Client: The target is a bacterial antitoxin VbhA domain-containing protein: MSPASTSTHPADTYEDILAALSPQERRLVHDVVVSGAIEGYTPDRESVARLADLASGKITGDQYRAELLASVRHHAQP

The starting minibinder is: MREEIIKEFDKFIEKLKNYDNVSPDEIEREVIKVIELAVDEFDPKDLNILKFFSQHLHKGGKITKKMAERIIRLMERERDKFRRRQ

Structure prediction before any mutation:
Amino acid sequence: MSPASTSTHPADTYEDILAALSPQERRLVHDVVVSGAIEGYTPDRESVARLADLASGKITGDQYRAELLASVRHHAQP
Amino acid sequence: MREEIIKEFDKFIEKLKNYDNVSPDEIEREVIKVIELAVDEFDPKDLNILKFFSQHLHKGGKITKKMAERIIRLMERERDKFRRRQ
Repeated sequence: MSPASTSTHPADTYEDILAALSPQERRLVHDVVVSGAIEGYTPDRESVARLADLASGKITGDQYRAELLASVRHHAQP
Repeated sequence: MREEIIKEFDKFIEKLKNYDNVSPDEIEREVIKVIELAVDEFDPKDLNILKFFSQHLHKGGKITKKMAERIIRLMERERDKFRRRQ
């Protein structure tokens, strides 16, 4: 029996985040993640976690938007 | 002004329609500008997809036809909603 993965970069995975959600919350987050991934880009853990926090009510929509914008500005460094 | 914002959305859409002739760095700069203008206007799911796209470009990812079409449809839907709110 072999493990399905031997990745050493757990920060780039998000299955534990999805597993912690209720079935309804997981469906919402999963639909966005799958929809994005179908086109060949890889969802980053930070973005999945933020969306999960929104879906589960840990953050408000306003907080989600502020955090998303801050993330975009941080990663746009020359 | 809302008309100037719509112009920026349309500029991004046109660059995606012609992605073969635009550098990925330029498209990355444009999507970041779009996110800044759209952050309070677009549905969170659509913002998240634009964020994924910006991250993909930042990492040196290539733009495919399906990817461009998906982002174009997203932008057209959200731009039309933005325009109708007035």

Consultant: All structures and binding changes here are computed predictions, not measurements.

Client: The binder's V39, in helix 2, touches target R65 and L69; its F52, in helix 3, touches target Y41, P43 and S47. Does V39->Y with F52->L give firmer predicted binding?

Consultant: No, less firm. Y39 keeps the valine's contacts, but L52 only grazes the target, and binder N48 loses its hydrogen bond to target Y64. Looser packing may be responsible, though neither substitution is isolated.

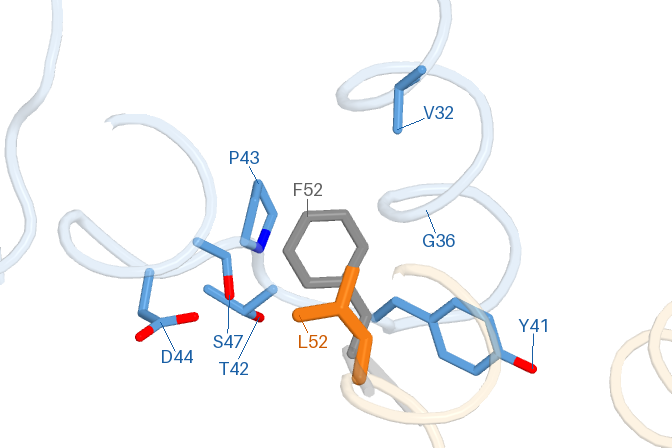
F52->L near target Y41, P43 and S47, with the old side chain gray, the new orange and target residues blue. Here and below, any dashes link polar atoms that lie close in one sampled model; the text follows the consensus of the predictions, so the two can differ.

Client: Binder R70, in helix 4, hydrogen-bonds to target S35 and touches E39. Is my colleague right that R70->K binds more poorly?

Consultant: No, predicted binding is comparable. Lysine hydrogen-bonds to the target backbone at S35 and A37, so another long, positive donor apparently suffices.

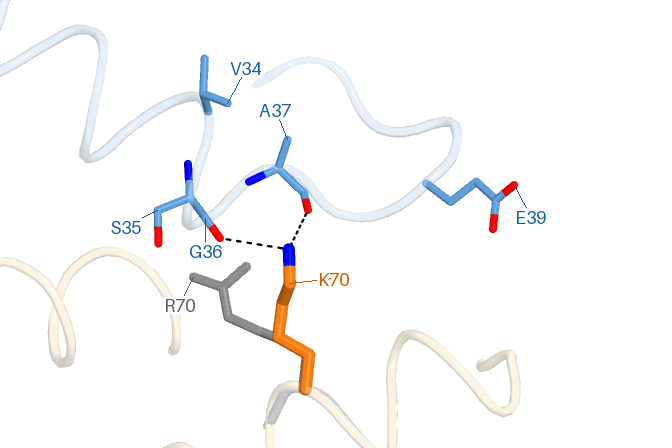
R70->K near target S35, A37 and E39.

Client: Binder K66, also in helix 4, just brushes target E39. Would K66->N change binding?

Consultant: Essentially no change is predicted. Asparagine makes no steady contact, suggesting the lysine contributes little. The starting design remains the baseline.

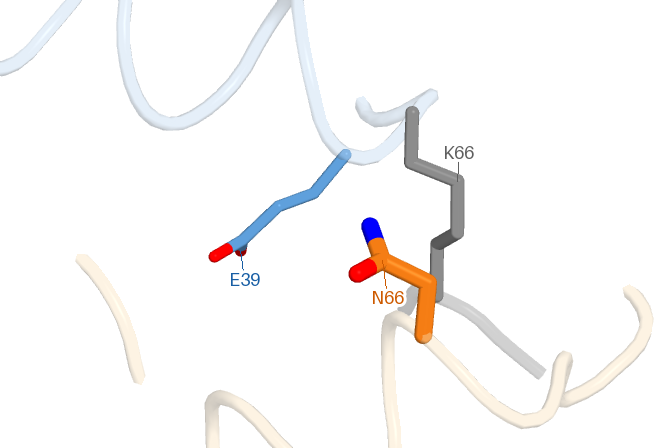
K66->N near target E39.

Client: In binder helix 3, L47 rests on target R65, while K51 salt-bridges target D44, hydrogen-bonds to S47 and touches S71 and V72. Is L47->M with K51->I likely to be harmful?

Consultant: Yes, the predicted loss is large. M47 has no steady contact, I51 touches only target L68, and binder V39 and F42 lose their backbone hydrogen bonds to target R65. Losing so many polar links probably matters.

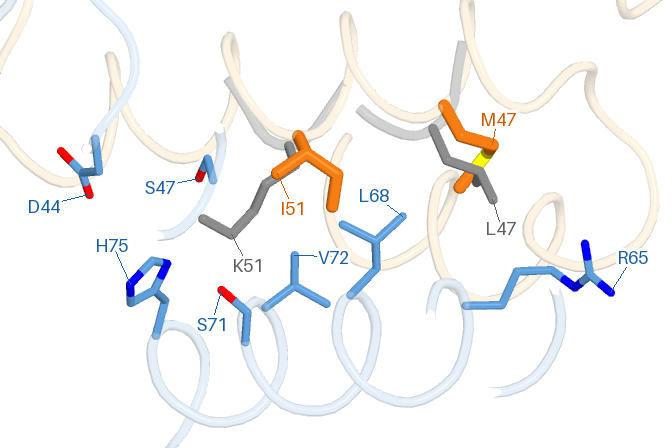
K51->I and L47->M near target D44, S47, R65 and L68.

Client: Binder N48, in helix 3, touches target V32 and hydrogen-bonds to Y64. In helix 4, K66 brushes target E39 and R77 has no steady contact. Should we expect improvement from N48->F, K66->R and R77->K?

Consultant: Yes, improvement is expected, and this mutant becomes the baseline. F48 lies against target V32, V33, P43, S47, V48 and L51, R66 rests on target E39, and K77 stays clear. Covering that largely hydrophobic patch plausibly drives the gain, though the substitutions come together.

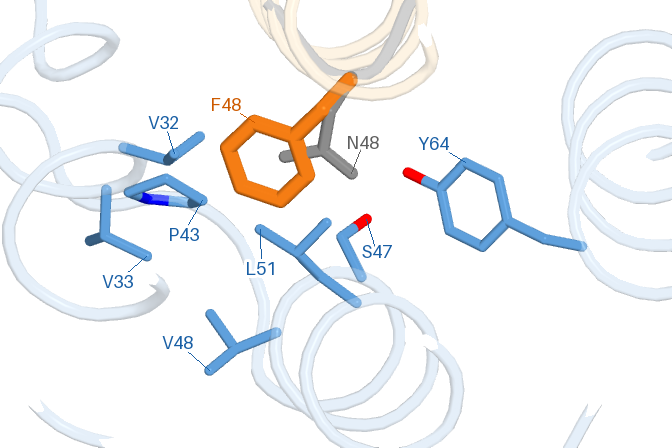
N48->F near target V32, V33, V48 and L51.

Client: Binder F52 now touches target G36, I38, Y41, T42 and P43. Is F52->L alone likely to make the binder stickier?

Consultant: Yes, it is predicted to be stickier, and becomes the baseline. Leucine keeps target Y41 and P43, binder F53 gains contact with Y41, and binder P44 regains a backbone hydrogen bond to target Y64. Perhaps the smaller side chain fits better beside F48, which the first mutant lacks.

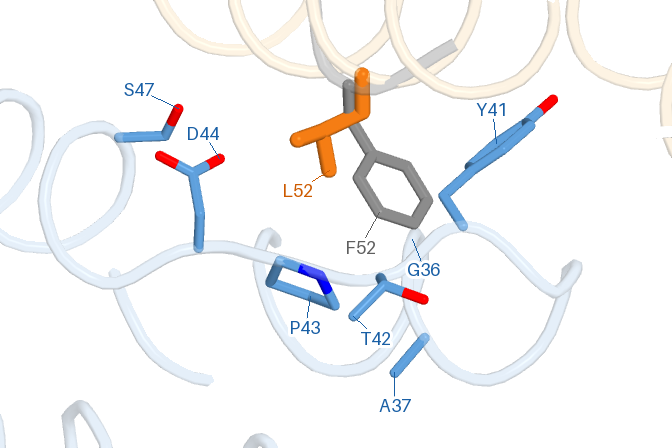
F52->L near target Y41, T42 and P43.

Client: Binder A38, in helix 2, grazes target R65; F53, in helix 3, leans on target Y41. Does A38->Q with F53->W bind more firmly than the baseline?

Consultant: No, less firmly in the prediction. Q38 makes no steady contact, W53 still meets Y41, and binder M67 loses target G40. The bigger ring may disturb its neighbours, but the cause is unclear.

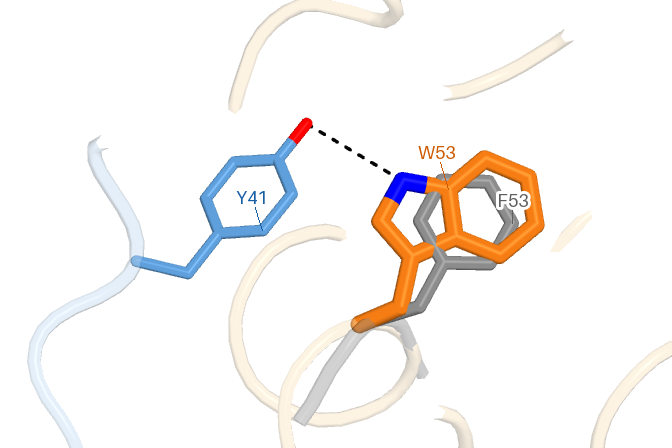
F53->W near target Y41.

Client: Binder V39 touches target R65 and L69, its backbone hydrogen-bonding to R65; F48 covers target V32, V33, S47, V48 and L51. My colleague expects V39->E with F48->Y to bind more poorly. Do you agree?

Consultant: Yes, the prediction agrees. E39 on the binder loses that bond and hardly reaches either partner, while Y48 loses target V48. Added polarity may suit neither site.

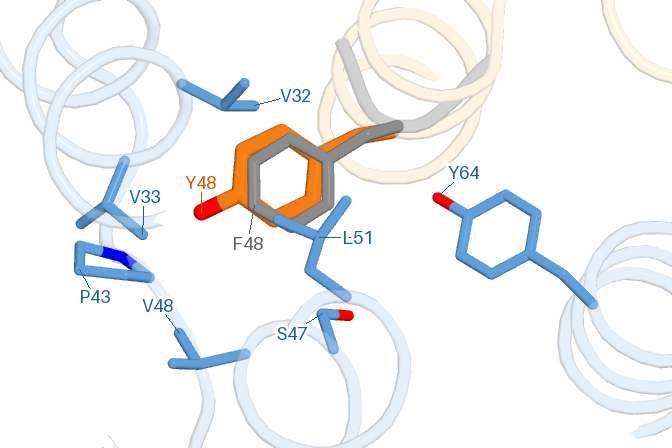
F48->Y near target V32, V33, V48 and L51.

Client: The backbone of binder loop residue F42 hydrogen-bonds to target R65, and binder R70 to target S35. Would F42->I with R70->V change binding?

Consultant: Yes, it is modelled as weaker. I42 keeps its bond, but V70 has no steady contact, and the bond from binder P44 to target Y64 disappears. Valine, unlike lysine, offers neither reach nor a side-chain donor, which may contribute.

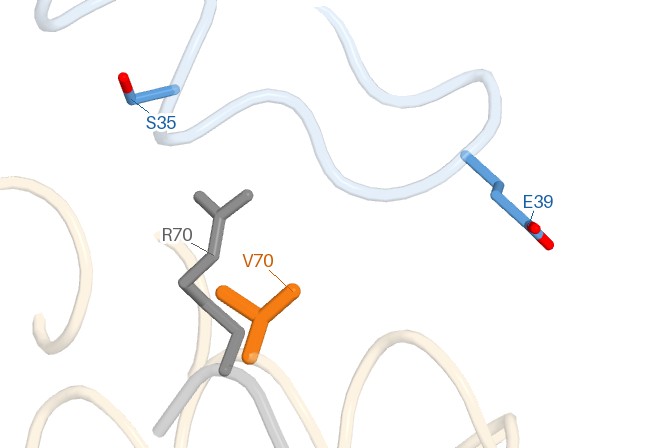
R70->V near target S35 and E39.

Client: Binder E41, in helix 2, grazes target R65. K51 bonds with target D44 and S47 and touches L68 and V72; L52 touches target Y41 and P43. Are E41->H, K51->V and L52->M together likely to be harmful?

Consultant: Yes, a large loss is predicted. H41 has no steady contact, and M52 adds target S47. V51 keeps the hydrophobic contacts but forfeits both polar bonds, as isoleucine does, making lysine's loss the main suspect.

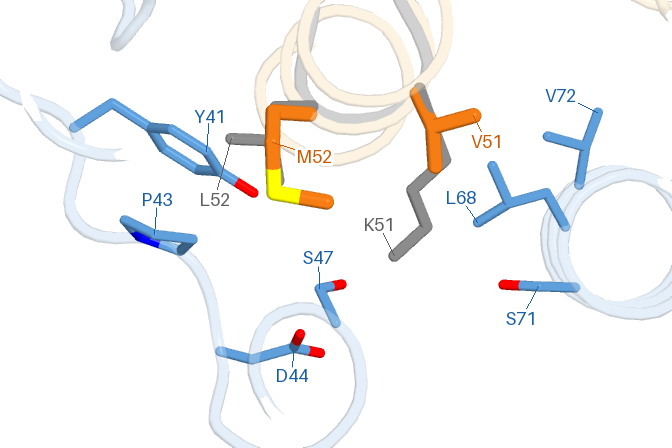
L52->M and K51->V near target Y41, D44 and S47.

Client: Binder L47 touches target R65 and L68, Q55 in helix 3 hydrogen-bonds to target D44, and R66 salt-bridges target E39. Should we expect improvement from L47->Y, Q55->H and R66->K?

Consultant: No, expect a steep decline. Y47 keeps its partners, H55 shifts to target H75, and K66 only skims target E39. Binder F42 and P44 lose their backbone hydrogen bonds, perhaps because the bulkier tyrosine pushes that region away.

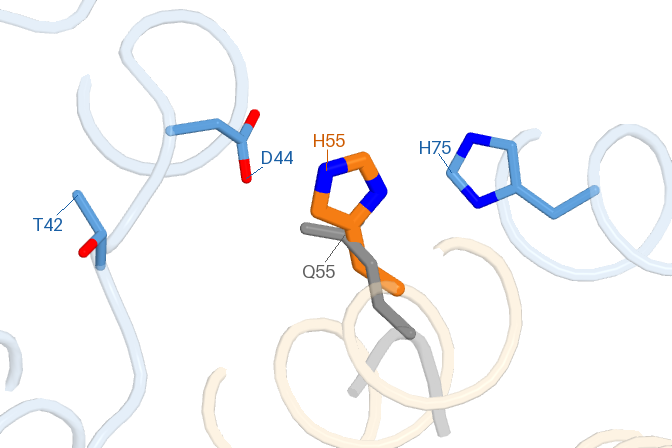
Q55->H near target D44 and H75.

Client: Binder F42 supplies a backbone bond to target R65, and F48 covers the hydrophobic patch. Is F42->D with F48->L likely to be stickier?

Consultant: No, it is predicted to be far less sticky. D42 has no steady contact, L48 reaches only target V32, and binder helix 2 rearranges its contacts. Both poorer coverage and the disturbed loop could contribute.

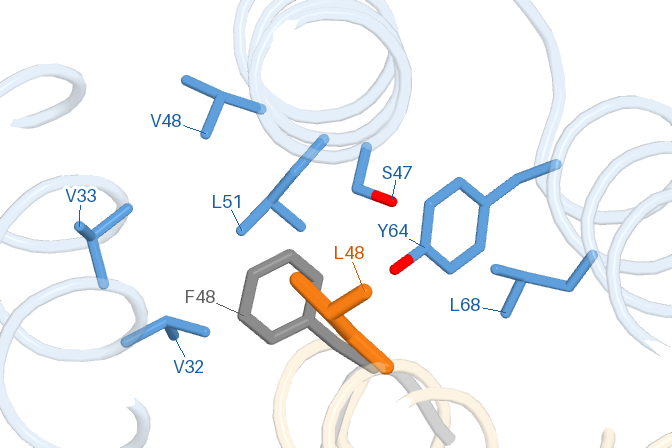
F48->L near target V32, V33, V48 and L51.

Client: Binder M67, in helix 4, lies along target E39, G40 and Y41. Does M67->F bind more firmly?

Consultant: No, predicted binding is less firm. F67 loses target G40, and binder F53 loses target Y41. A rigid ring may fit this loop less well than a flexible chain.

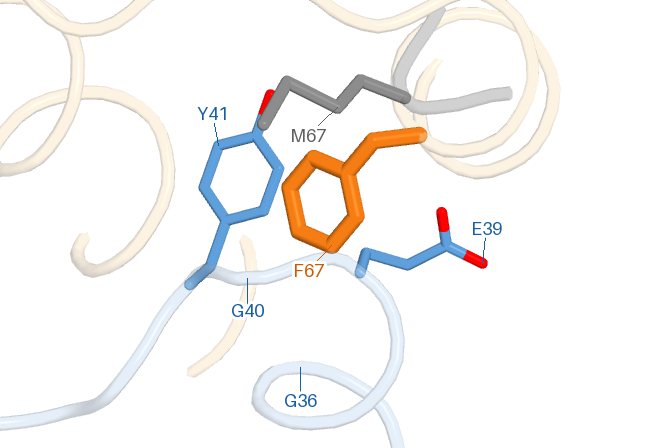
M67->F near target E39, G40 and Y41.

Client: In binder helix 3, F48 covers the patch, I49 touches target V32, and L52 meets target Y41 and P43. Is my colleague right that F48->V, I49->V and L52->I together bind more poorly?

Consultant: Yes, according to the prediction. I52 keeps its partners, V49 only brushes target Y41, and V48 on the binder reaches just target V32. Like leucine, valine seems too small for the patch.

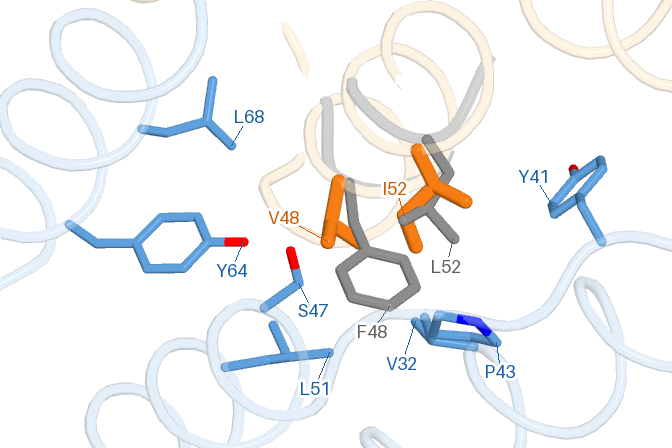
F48->V and L52->I near target V32, Y41, P43 and L51.

Client: Binder V39 sits on target R65 and L69, and M67 along target E39, G40 and Y41. Would V39->Y with M67->Q change binding?

Consultant: Yes, stronger binding is predicted, making this the baseline. Y39 loses the backbone bond to R65 but adds target A66. Q67 still touches target Y41 and hydrogen-bonds to the backbone of target E39. That bond may help, since V39->Y also appears in the weaker first mutant, but neither substitution is tested alone.

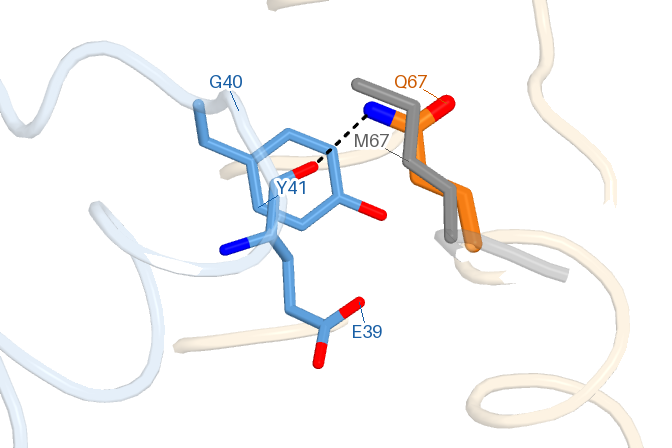
M67->Q near target E39, G40 and Y41.

Client: Binder F53 leans on target Y41. Is F53->M likely to be harmful?

Consultant: Yes, a decline is predicted. Methionine still touches Y41, and binder K51 comes near the like-charged target R50. Phenylalanine's ring may fit best, although the contacts don't settle why.

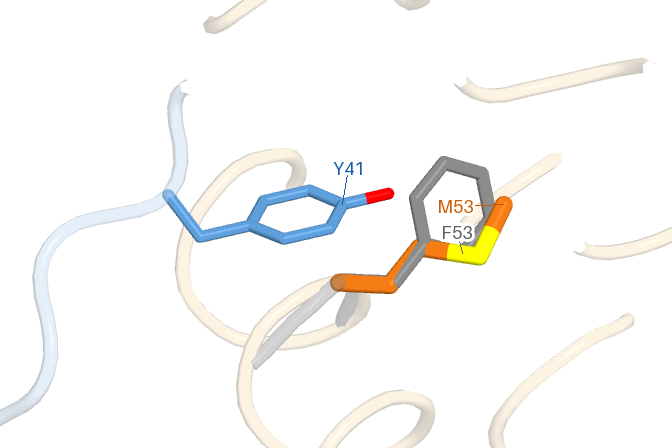
F53->M near target Y41.

Client: Which design comes out best?

Consultant: The one carrying V39->Y, N48->F, F52->L, K66->R, M67->Q and R77->K. It is predicted to bind far better than the start, with a confidently modelled interface: MREEIIKEFDKFIEKLKNYDNVSPDEIEREVIKVIELAYDEFDPKDLFILKLFSQHLHKGGKITKRQAERIIRLMEKERDKFRRRQ

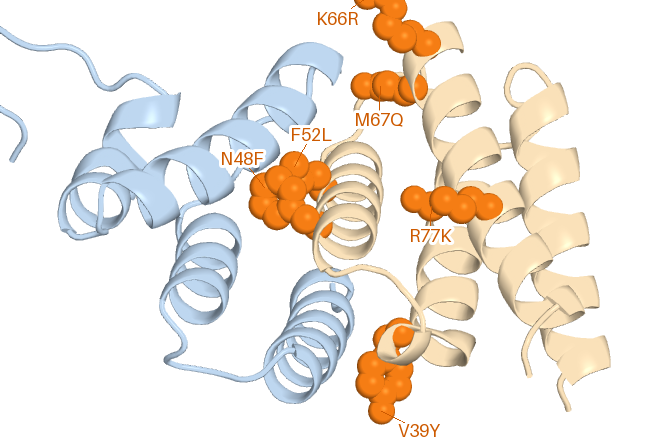
The final complex, with the target pale blue, the binder pale orange and side chains differing from the start as orange spheres.

Client: What does this target want from a binder?

Consultant: The predictions favor phenylalanine at binder position 48, covering target V32, V33 and L51, and lysine at 51, pairing with target D44 and S47. Around target Y41, they favor leucine at 52 when F48 is present, phenylalanine at 53 and a flexible side chain at 67, with glutamine there accompanying tyrosine at 39. Position 70 suits a long, positive donor. Binder L47 against target R65 and L68 appears worth keeping, as do the backbone bonds from binder F42 and P44 to target R65 and Y64.

They disfavor phenylalanine at 67 and methionine at 53. Less certainly, since these come in combinations, they argue against smaller aliphatic residues or tyrosine at 48, hydrophobic replacements at 51, and acidic residues at 39 or 42.